The site on this Sphingomonas GAF domain-containing protein poses a mixed chemical problem. Its nonpolar side chains, including leucine, methionine and prolines, lie among arginines, asparagines and other polar groups. A binder has to cover the greasy parts while leaving the polar ones with either a partner or access to water.

Target sequence: MLMTGPMIVADEAARQAAVDRLDLPSKRWDERLQRIAERAADVARTPIGAISVVDRARQWMIAKRGPVEDEVPRALSFCAMAIHRPGEALIVPDAAQDPRFANNPYVKGTPAIRFYVGIPLVDRSGYPLGALCVIDHEPHQQMPDLYDLSALAREAERIFIQPN

Starting minibinder, 85 residues: MKYLELTVEELLEILKELAENPEETFKELKEKKDAKPVALSIEEFNELVDALVDEGYEDVFDYLMVYPEEDEDGLITRMKVYFVQ

A model of the two together, with the target as the first chain:
């Protein structure tokens, strides 16, 4: 088999096409997605709950509760890291102590992210689209109820894939 | 997989040029056989991010795609950096 680039790059084109087919900008701030983001923050007892979309160069929030940037560069995005393993939650109890994130400007500077949990959202074919995430400015030693967060992630996926 | 052979210092200079003059810099990158990533250790990637932020070049991240690379045990040990327009 001849590979003209890394296999991740080929998978990225298919992933981006899956995102594009869903017309997710038309669903931004949908009340159902907003309620899911709020419930996620409540389940995790965090000030921030959000639902993200990972595009080629940017990560943007389709829904959010709490003070978090509407968009960040994909290269600096926690959610872009989360979707690398779409079958797993990304759990960061303290970003300041995690080599992957300790130098991230959203950790060292404002808003000073410490705690992050992200549950990847996938389409029907398994392509990751973004993440349901919860964020705090303080580290957490106690993990949130991942069963409840995963159930909320499945609800968000259903809304993502519904026709408009 | 083939990588571009660049020091962190050389990559930093390219990224500053890309932030300041993206069209010309992408033209030069295409001429040097694009599509190859630059592979950085975690420490090198963090050094790069610190330098770009400290010097006010944060906009350059819009021209980058970054993928983690795992070792055989599933541990992320490197970041692969691609230039994208």
């Amino acid at each position: 088999m001849l590979m003209t680039g890394p296999m991740i790059v080929a998978d990225e084109a298919a992933r981006q096409a899956a995102v594009d087919r869903l017309d997710l900008p038309s669903k931004r701030w949908d009340e159902r997605l907003q309620r899911i983001a709020e419930r996620a923050a409540d389940v995790a007892r965090t000030p921030i709950g959000a639902i993200s979309v990972v595009d080629r160069a940017r990560q943007w929030m389709i829904a959010k509760r709490g003070p978090v940037e509407d968009e960040v560069p994909r290269a600096l995005s926690f959610c872009a890291m989360a979707i690398h393993r779409p079958g797993e939650a990304l759990i960061v109890p303290d970003a300041a102590q995690d080599p992957r994130f300790a130098n991230n400007p959203y950790v060292k500077g404002t808003p000073a992210i410490r705690f992050y949990v992200g549950i990847p959202l996938v389409d029907r074919s398994g392509y990751p689209l973004g993440a349901l995430c919860v964020i705090d400015h303080e580290p957490h030693q106690q993990m949130p109820d991942l069963y409840d967060l995963s159930a909320l992630a499945r609800e968000a996926e259903r809304i993502f894939i519904q026709p408009n | 997989m083939k990588y571009l052979e660049l020091t962190v210092e050389e990559l930093l200079e390219i990224l500053k040029e890309l932030a300041e003059n993206p069209e010309e810099t992408f033209k030069e990158l295409k001429e040097k056989k694009d599509a190859k990533p630059v592979a950085l250790s975690i420490e090198e990637f963090n050094e790069l991010v610190d330098a770009l932020v400290d010097e006010g070049y944060e906009d350059v991240f819009d021209y980058l795609m970054v993928y983690p690379e795992e070792d055989e045990d599933g541990l992320i040990t490197r970041m692969k950096v691609y230039f994208v327009q």

All structures and binding effects here are computed, and would need experiments to confirm them. Each trial makes a mutation in the template, meaning the best design so far.

## Trial 1: F to P at position 61

F61, in binder helix 4, rests against the target's P73 and L76. With proline there, the modelled complex seems far more loosely bound. The variant has no reliable docked position, so its contacts are unknown. Proline removes both the aromatic ring and a backbone NH, so lost packing and a disturbed helix are both plausible causes. The template keeps F61.

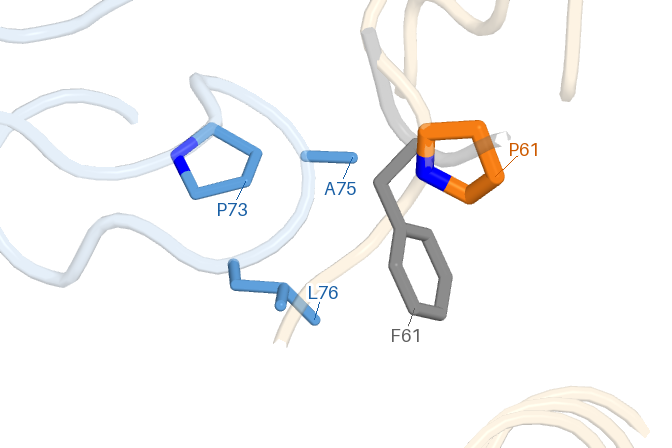
F to P at position 61, overlaid on the template's pose, with the old side chain gray, the new one orange, and target P73, A75 and L76 blue. Only one of the repeated predictions is pictured each time, with dashes for its possible hydrogen bonds; the discussion ignores those that don't recur across predictions.

## Trial 2: P to Q at position 68

P68, in binder strand 2, sits against target M81 and H84. The prediction for glutamine is severely impaired binding, and no trustworthy arrangement of the complex emerges. A compact, rigid ring probably suits the methionine and histidine surfaces better than a flexible polar amide does. P68 stays.

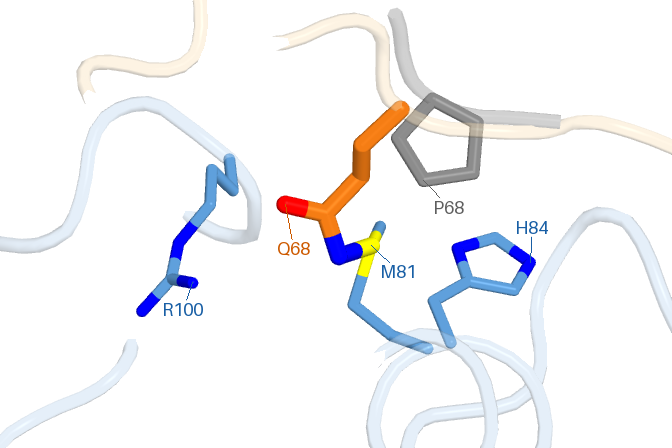
P to Q at position 68, with target M81, H84 and R100.

## Trial 3: V to I at position 49

V49, in binder helix 3, touches target L76. With isoleucine, predicted affinity is about unaltered. I49 still meets L76, and binder M79 picks up a contact with target M81. The position seems to have room for the extra carbon without profiting from it, so the template keeps valine.

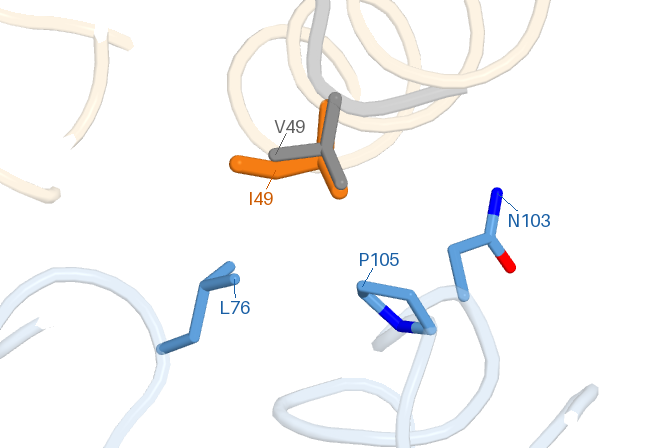
V to I at position 49, with target L76, N103 and P105.

## Trial 4: F to M at position 61

This mutation puts a flexible nonpolar chain in place of the helix 4 ring that covers target P73 and L76. Relative to the template, it is expected to reduce binding greatly. The binder cannot be placed with confidence. My reading is that hydrophobicity alone falls short here, and that the ring's flat, rigid shape matters. F61 stays.

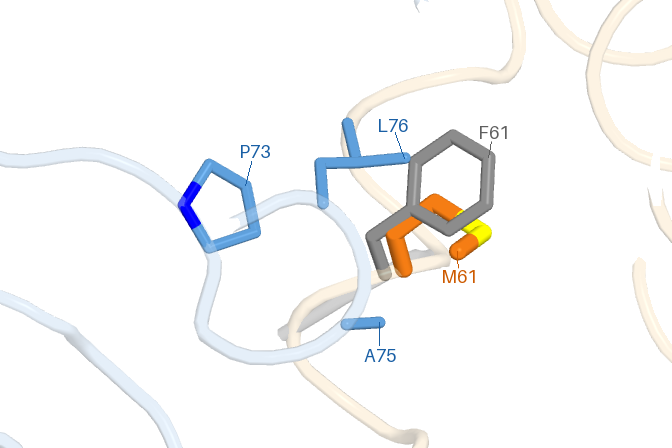
F to M at position 61, overlaid on the template's pose, with target P73, A75 and L76.

## Trial 5: D to F at position 50

D50, in binder helix 3, lies against target N103, hydrogen bonds to it, and forms a salt bridge with target K108. The computed call for phenylalanine is that binding is down. There is no dependable structure to inspect, but a phenyl ring can neither replace that hydrogen bond nor balance the lysine's charge, which likely accounts for the loss. The template keeps D50.

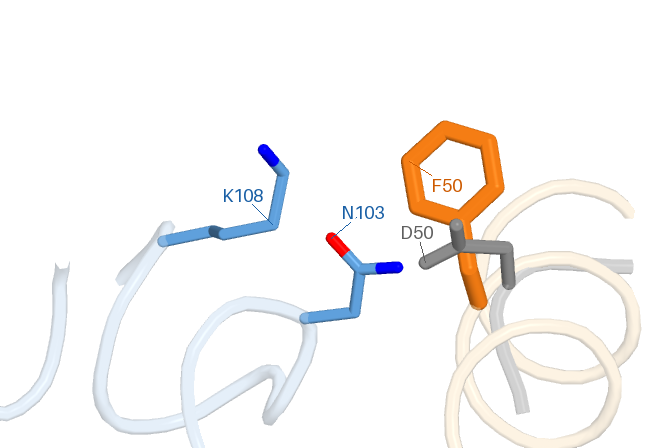
D to F at position 50, with target N103 and K108.

## Trial 6: F to K at position 61

Here lysine replaces the binder ring that lies on target P73 and L76. The predicted effect is to weaken binding sharply, and the docking becomes uncertain. Lysine has a long aliphatic stem, but it lacks the ring's broad face, and its charged tip is presumably costly to bury against proline and leucine. The mutation is dropped.

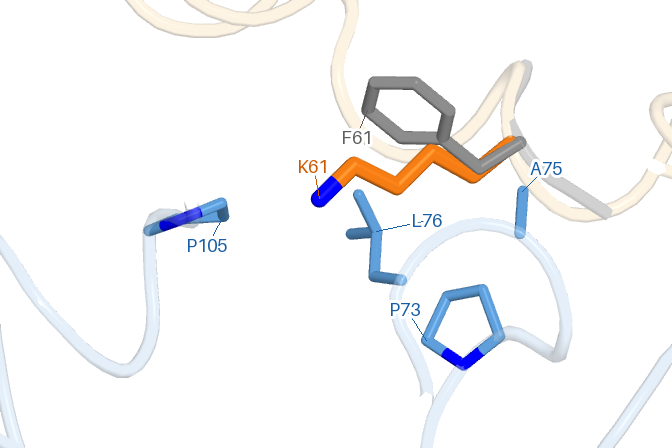
F to K at position 61, overlaid on the template's pose, with target P73, A75, L76 and P105.

## Trial 7: F to S at position 61

Serine puts a small hydroxyl side chain where binder F61 meets target P73 and L76. The modelled complex seems much more loosely bound, with no clear binding geometry. Serine is probably too short and too polar to cover that patch, and it is also a poorer helix former. The template is unchanged.

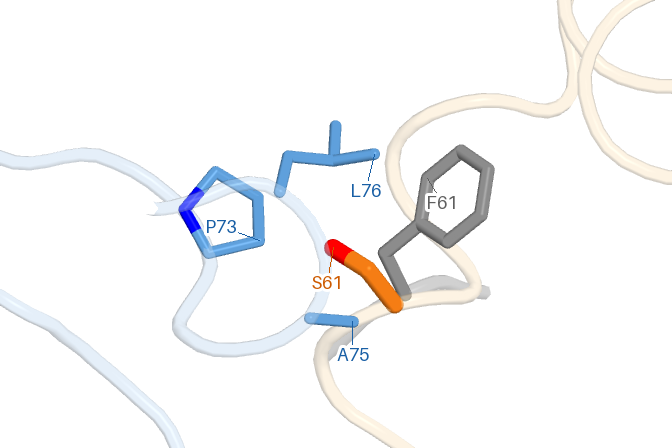
F to S at position 61, overlaid on the template's pose, with target P73, A75 and L76.

## Trial 8: G to Y at position 74

G74 sits in a binder loop and hydrogen bonds through its backbone to target R85. The calculation for tyrosine returns heavily impaired binding, without a credible placement of the binder. Glycine can adopt backbone angles that other residues find costly, so tyrosine may reshape the loop, or its bulk may simply not fit. G74 stays.

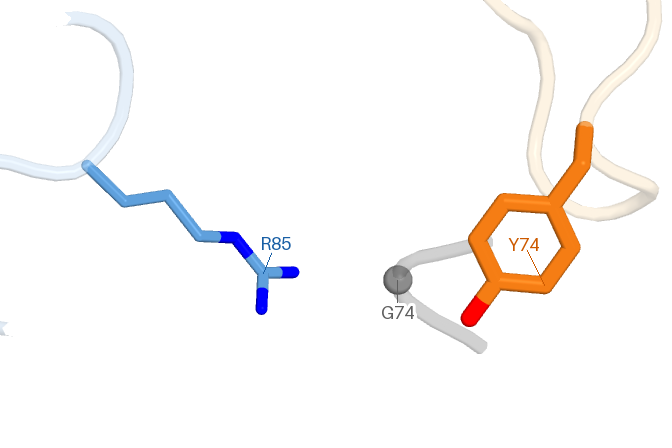
G to Y at position 74, overlaid on the template's pose, with target R85.

## Trial 9: Y to T at position 67

Y67, in binder strand 2, leans on target I8 and E12 and hydrogen bonds to E12. With threonine, predicted affinity is greatly improved, and this variant becomes the template.

T67 itself only grazes target R74. Elsewhere, binder M65 gains a contact with target R56, and binder M79 with target M81. Threonine is branched at the beta carbon and favors strands, so it may steady this one, while removing the bulky ring may let neighbors settle closer. The M79 contact is unlikely to be the whole explanation, since it also appears in trial 3 without a benefit.

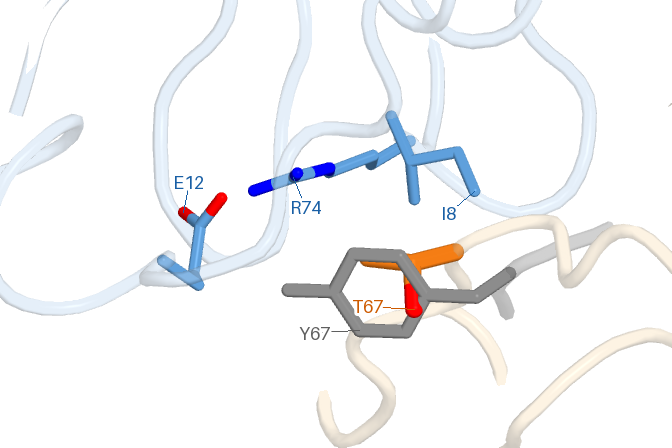
Y to T at position 67, with target I8, E12 and R74.

## Trial 10: E to Y at position 70

In the new template, E70 of binder strand 2 touches and hydrogen bonds to target H84, and forms a salt bridge with target R85. Tyrosine is predicted to reduce binding by a wide margin.

Y70 lies against R85, but both polar interactions are gone. Binder T67 now reaches target H84 and binder I76 reaches target R100, while binder M65 loses target R56. The added packing apparently cannot make up for losing the carboxylate's partnerships. E70 stays.

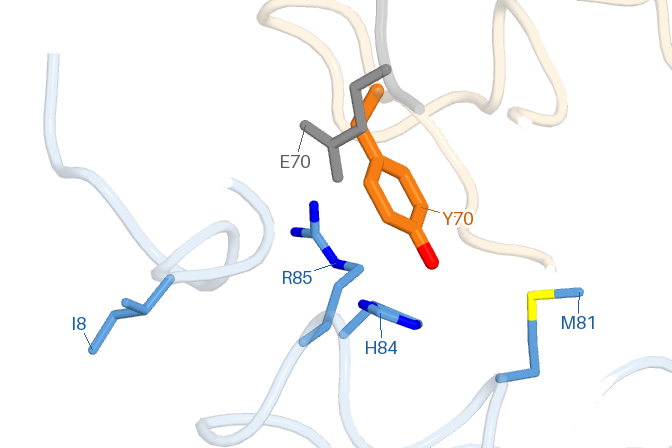
E to Y at position 70, with target I8, M81, H84 and R85.

## Trial 11: F to I at position 61

Binder F61 still contacts target P73 and L76 in this template, and isoleucine offers them a branched hydrocarbon. The computed call is that binding is far down, and the binder's position is unresolved. As with methionine, a nonpolar side chain does not stand in for the ring, which again suggests that shape and reach matter. The template keeps F61.

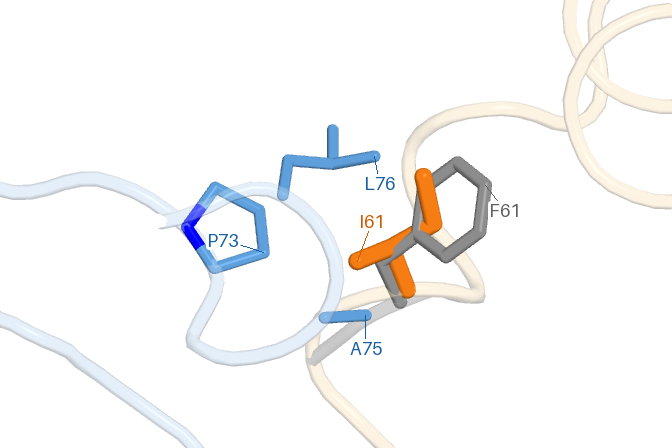
F to I at position 61, overlaid on the template's pose, with target P73, A75 and L76.

## Trial 12: N to Y at position 46

N46, in binder helix 3, hydrogen bonds to the backbone of target P99 and touches target N103. Tyrosine is expected to strengthen binding greatly, and it joins T67 in the template.

Y46 hydrogen bonds to the backbone of target R100 and lies along N103 and N104. Binder F45 gains a contact with target A75, and binder I76 with target R100. In exchange, binder D50 loses its hydrogen bond to N103, and binder V53 leaves target P105. The likely advantage is that a broad ring covers more of this target loop than a short amide can.

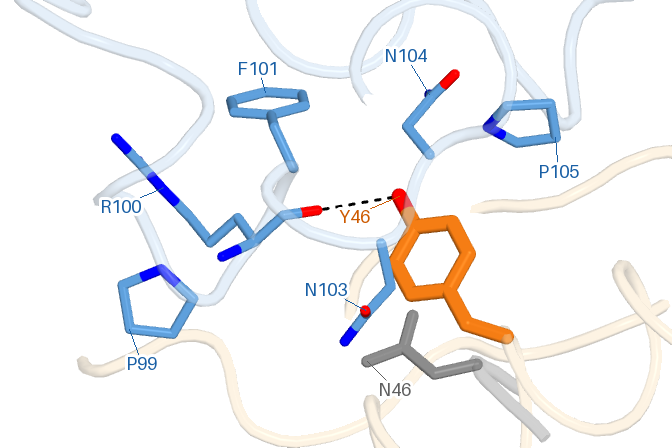
N to Y at position 46, with the target loop including P99, R100, N103 and N104.

## Trial 13: Y to H at position 46

Histidine replaces the binder tyrosine that spans target N103 and N104 and bonds to the R100 backbone. The prediction is strongly impaired binding. H46 retains only the N103 contact, and binder I76 loses R100. Its smaller, more polar ring seems to cover too little of the loop, much like the original asparagine. Y46 stays.

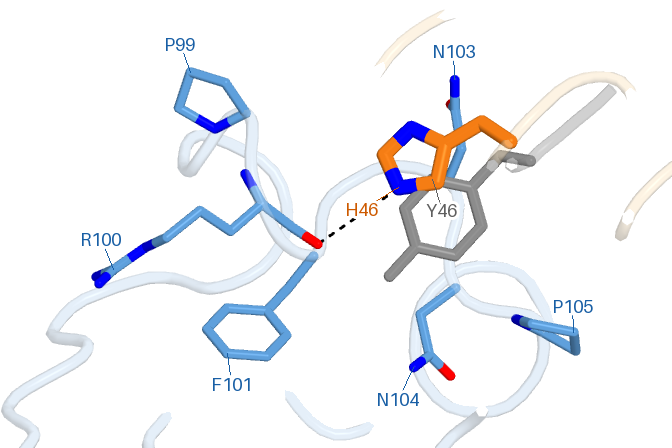
Y to H at position 46, with target residues including R100, N103 and N104.

## Trial 14: Y to F at position 46

Binder Y46 bonds to the target's R100 backbone and lies along N103 and N104, and phenylalanine is the same side chain without the hydroxyl. Predicted affinity is essentially unaltered. F46 loses the hydrogen bond but touches target N103, N104 and P105. This suggests that the large ring supplies most of the benefit, though the added proline contact may offset the missing bond. The template keeps tyrosine.

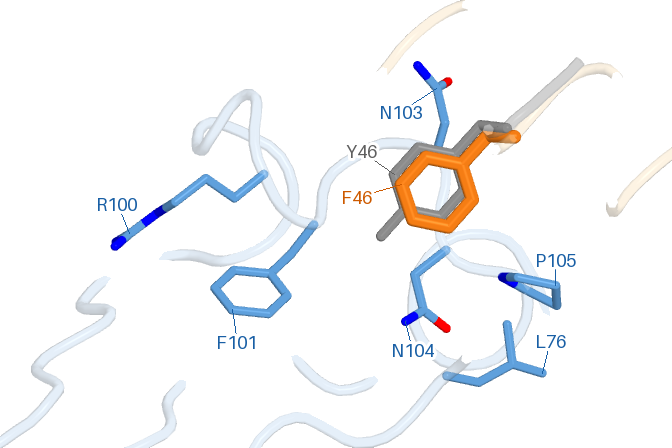
Y to F at position 46, with target residues including R100, N103, N104 and P105.

## Trial 15: Y to R at position 82

Y82, in binder strand 3, makes only glancing contact with target I8 and V9. Relative to the template, arginine is predicted to reduce binding. R82 finds no lasting partner on the target, although binder V84 gains a contact with target A57. The contacts explain this only weakly. Perhaps even light nonpolar cover is useful, or tyrosine supports the binder's own sheet. Y82 stays.

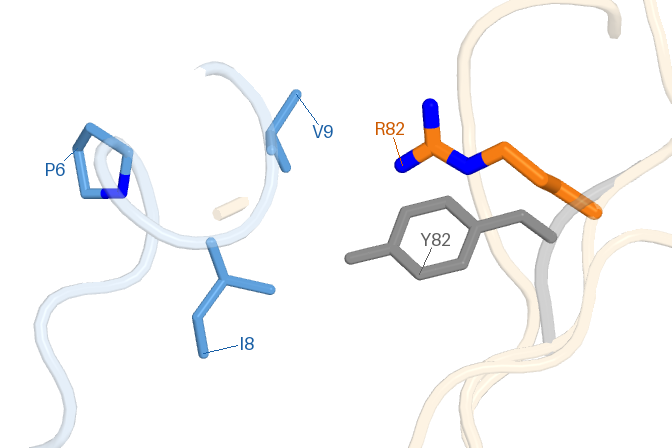
Y to R at position 82, with target P6, I8 and V9.

## Trial 16: E to Q at position 70

Binder E70 hydrogen bonds to target H84 and pairs with target R85, and glutamine has nearly the same shape without the charge. The computed call is that binding is sharply down. Q70 still touches H84, but the hydrogen bond and salt bridge both disappear. Taken with the tyrosine result, this points to the negative charge as the important feature. The template keeps E70.

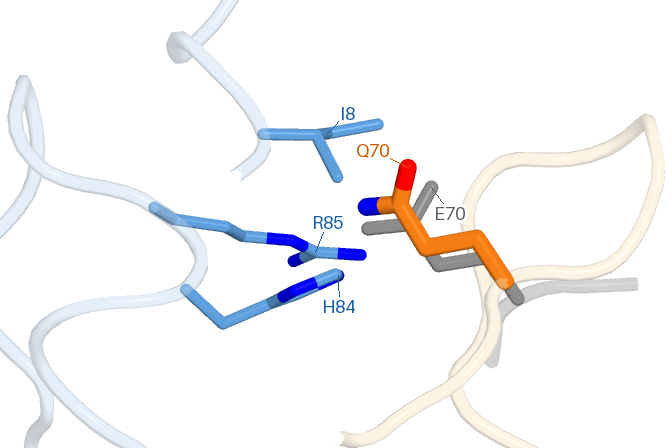
E to Q at position 70, with target I8, H84 and R85.

## Trial 17: I to N at position 76

I76, in a binder loop, nestles against target M81 and R100. The modelled effect of asparagine is to weaken binding.

N76 holds no consistent contact, and the binder shifts on the target. Binder I42 now meets R100, but the hydrogen bonds from binder E70 to target H84 and from binder G74 to target R85 are lost. Isoleucine may act as a nonpolar anchor that keeps these polar groups aligned. I76 stays.

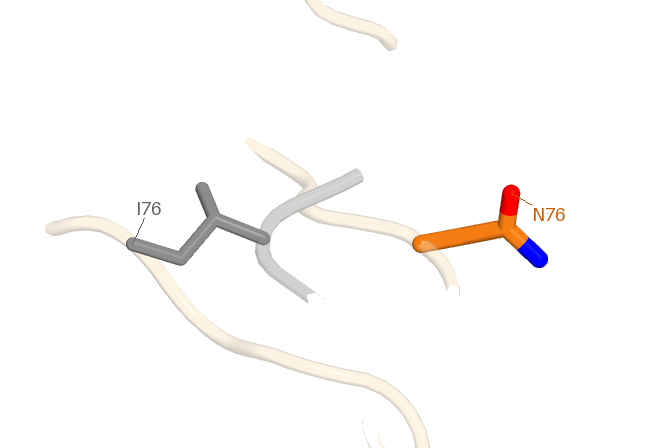
I to N at position 76, with the template overlaid on the new pose and no target residue near enough to draw.

## What this target wants

The best design overall carries Y to T at position 67 and N to Y at position 46. It is predicted to bind far better than the start, and its interface is modelled with confidence.

Final sequence: MKYLELTVEELLEILKELAENPEETFKELKEKKDAKPVALSIEEFYELVDALVDEGYEDVFDYLMVTPEEDEDGLITRMKVYFVQ

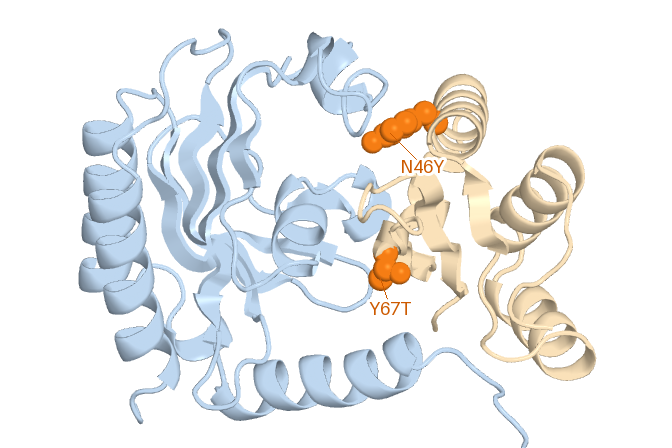
The whole final complex, with the target pale blue, the binder pale orange, and the mutated side chains Y46 and T67 as orange spheres.

The predictions favor large aromatic rings at binder positions 46 and 61. At 46, tyrosine or phenylalanine covers the target loop around N103 and N104, where asparagine and histidine do much less well. At 61, beside target P73, phenylalanine is strongly preferred to every replacement tried, including the nonpolar ones.

Around target M81, H84 and R85, they favor proline at binder position 68, negatively charged glutamate at 70, glycine at 74 and nonpolar isoleucine at 76. Aspartate at 50 suits target K108. Threonine is preferred to tyrosine at 67 even though it hardly contacts the target, and either valine or isoleucine serves at 49.

The changes to avoid, on these predictions, are giving up the ring at 61, removing the acids at 50 or 70, adding bulk at 74, putting polar amides at 68 or 76, and trading tyrosine for arginine at 82.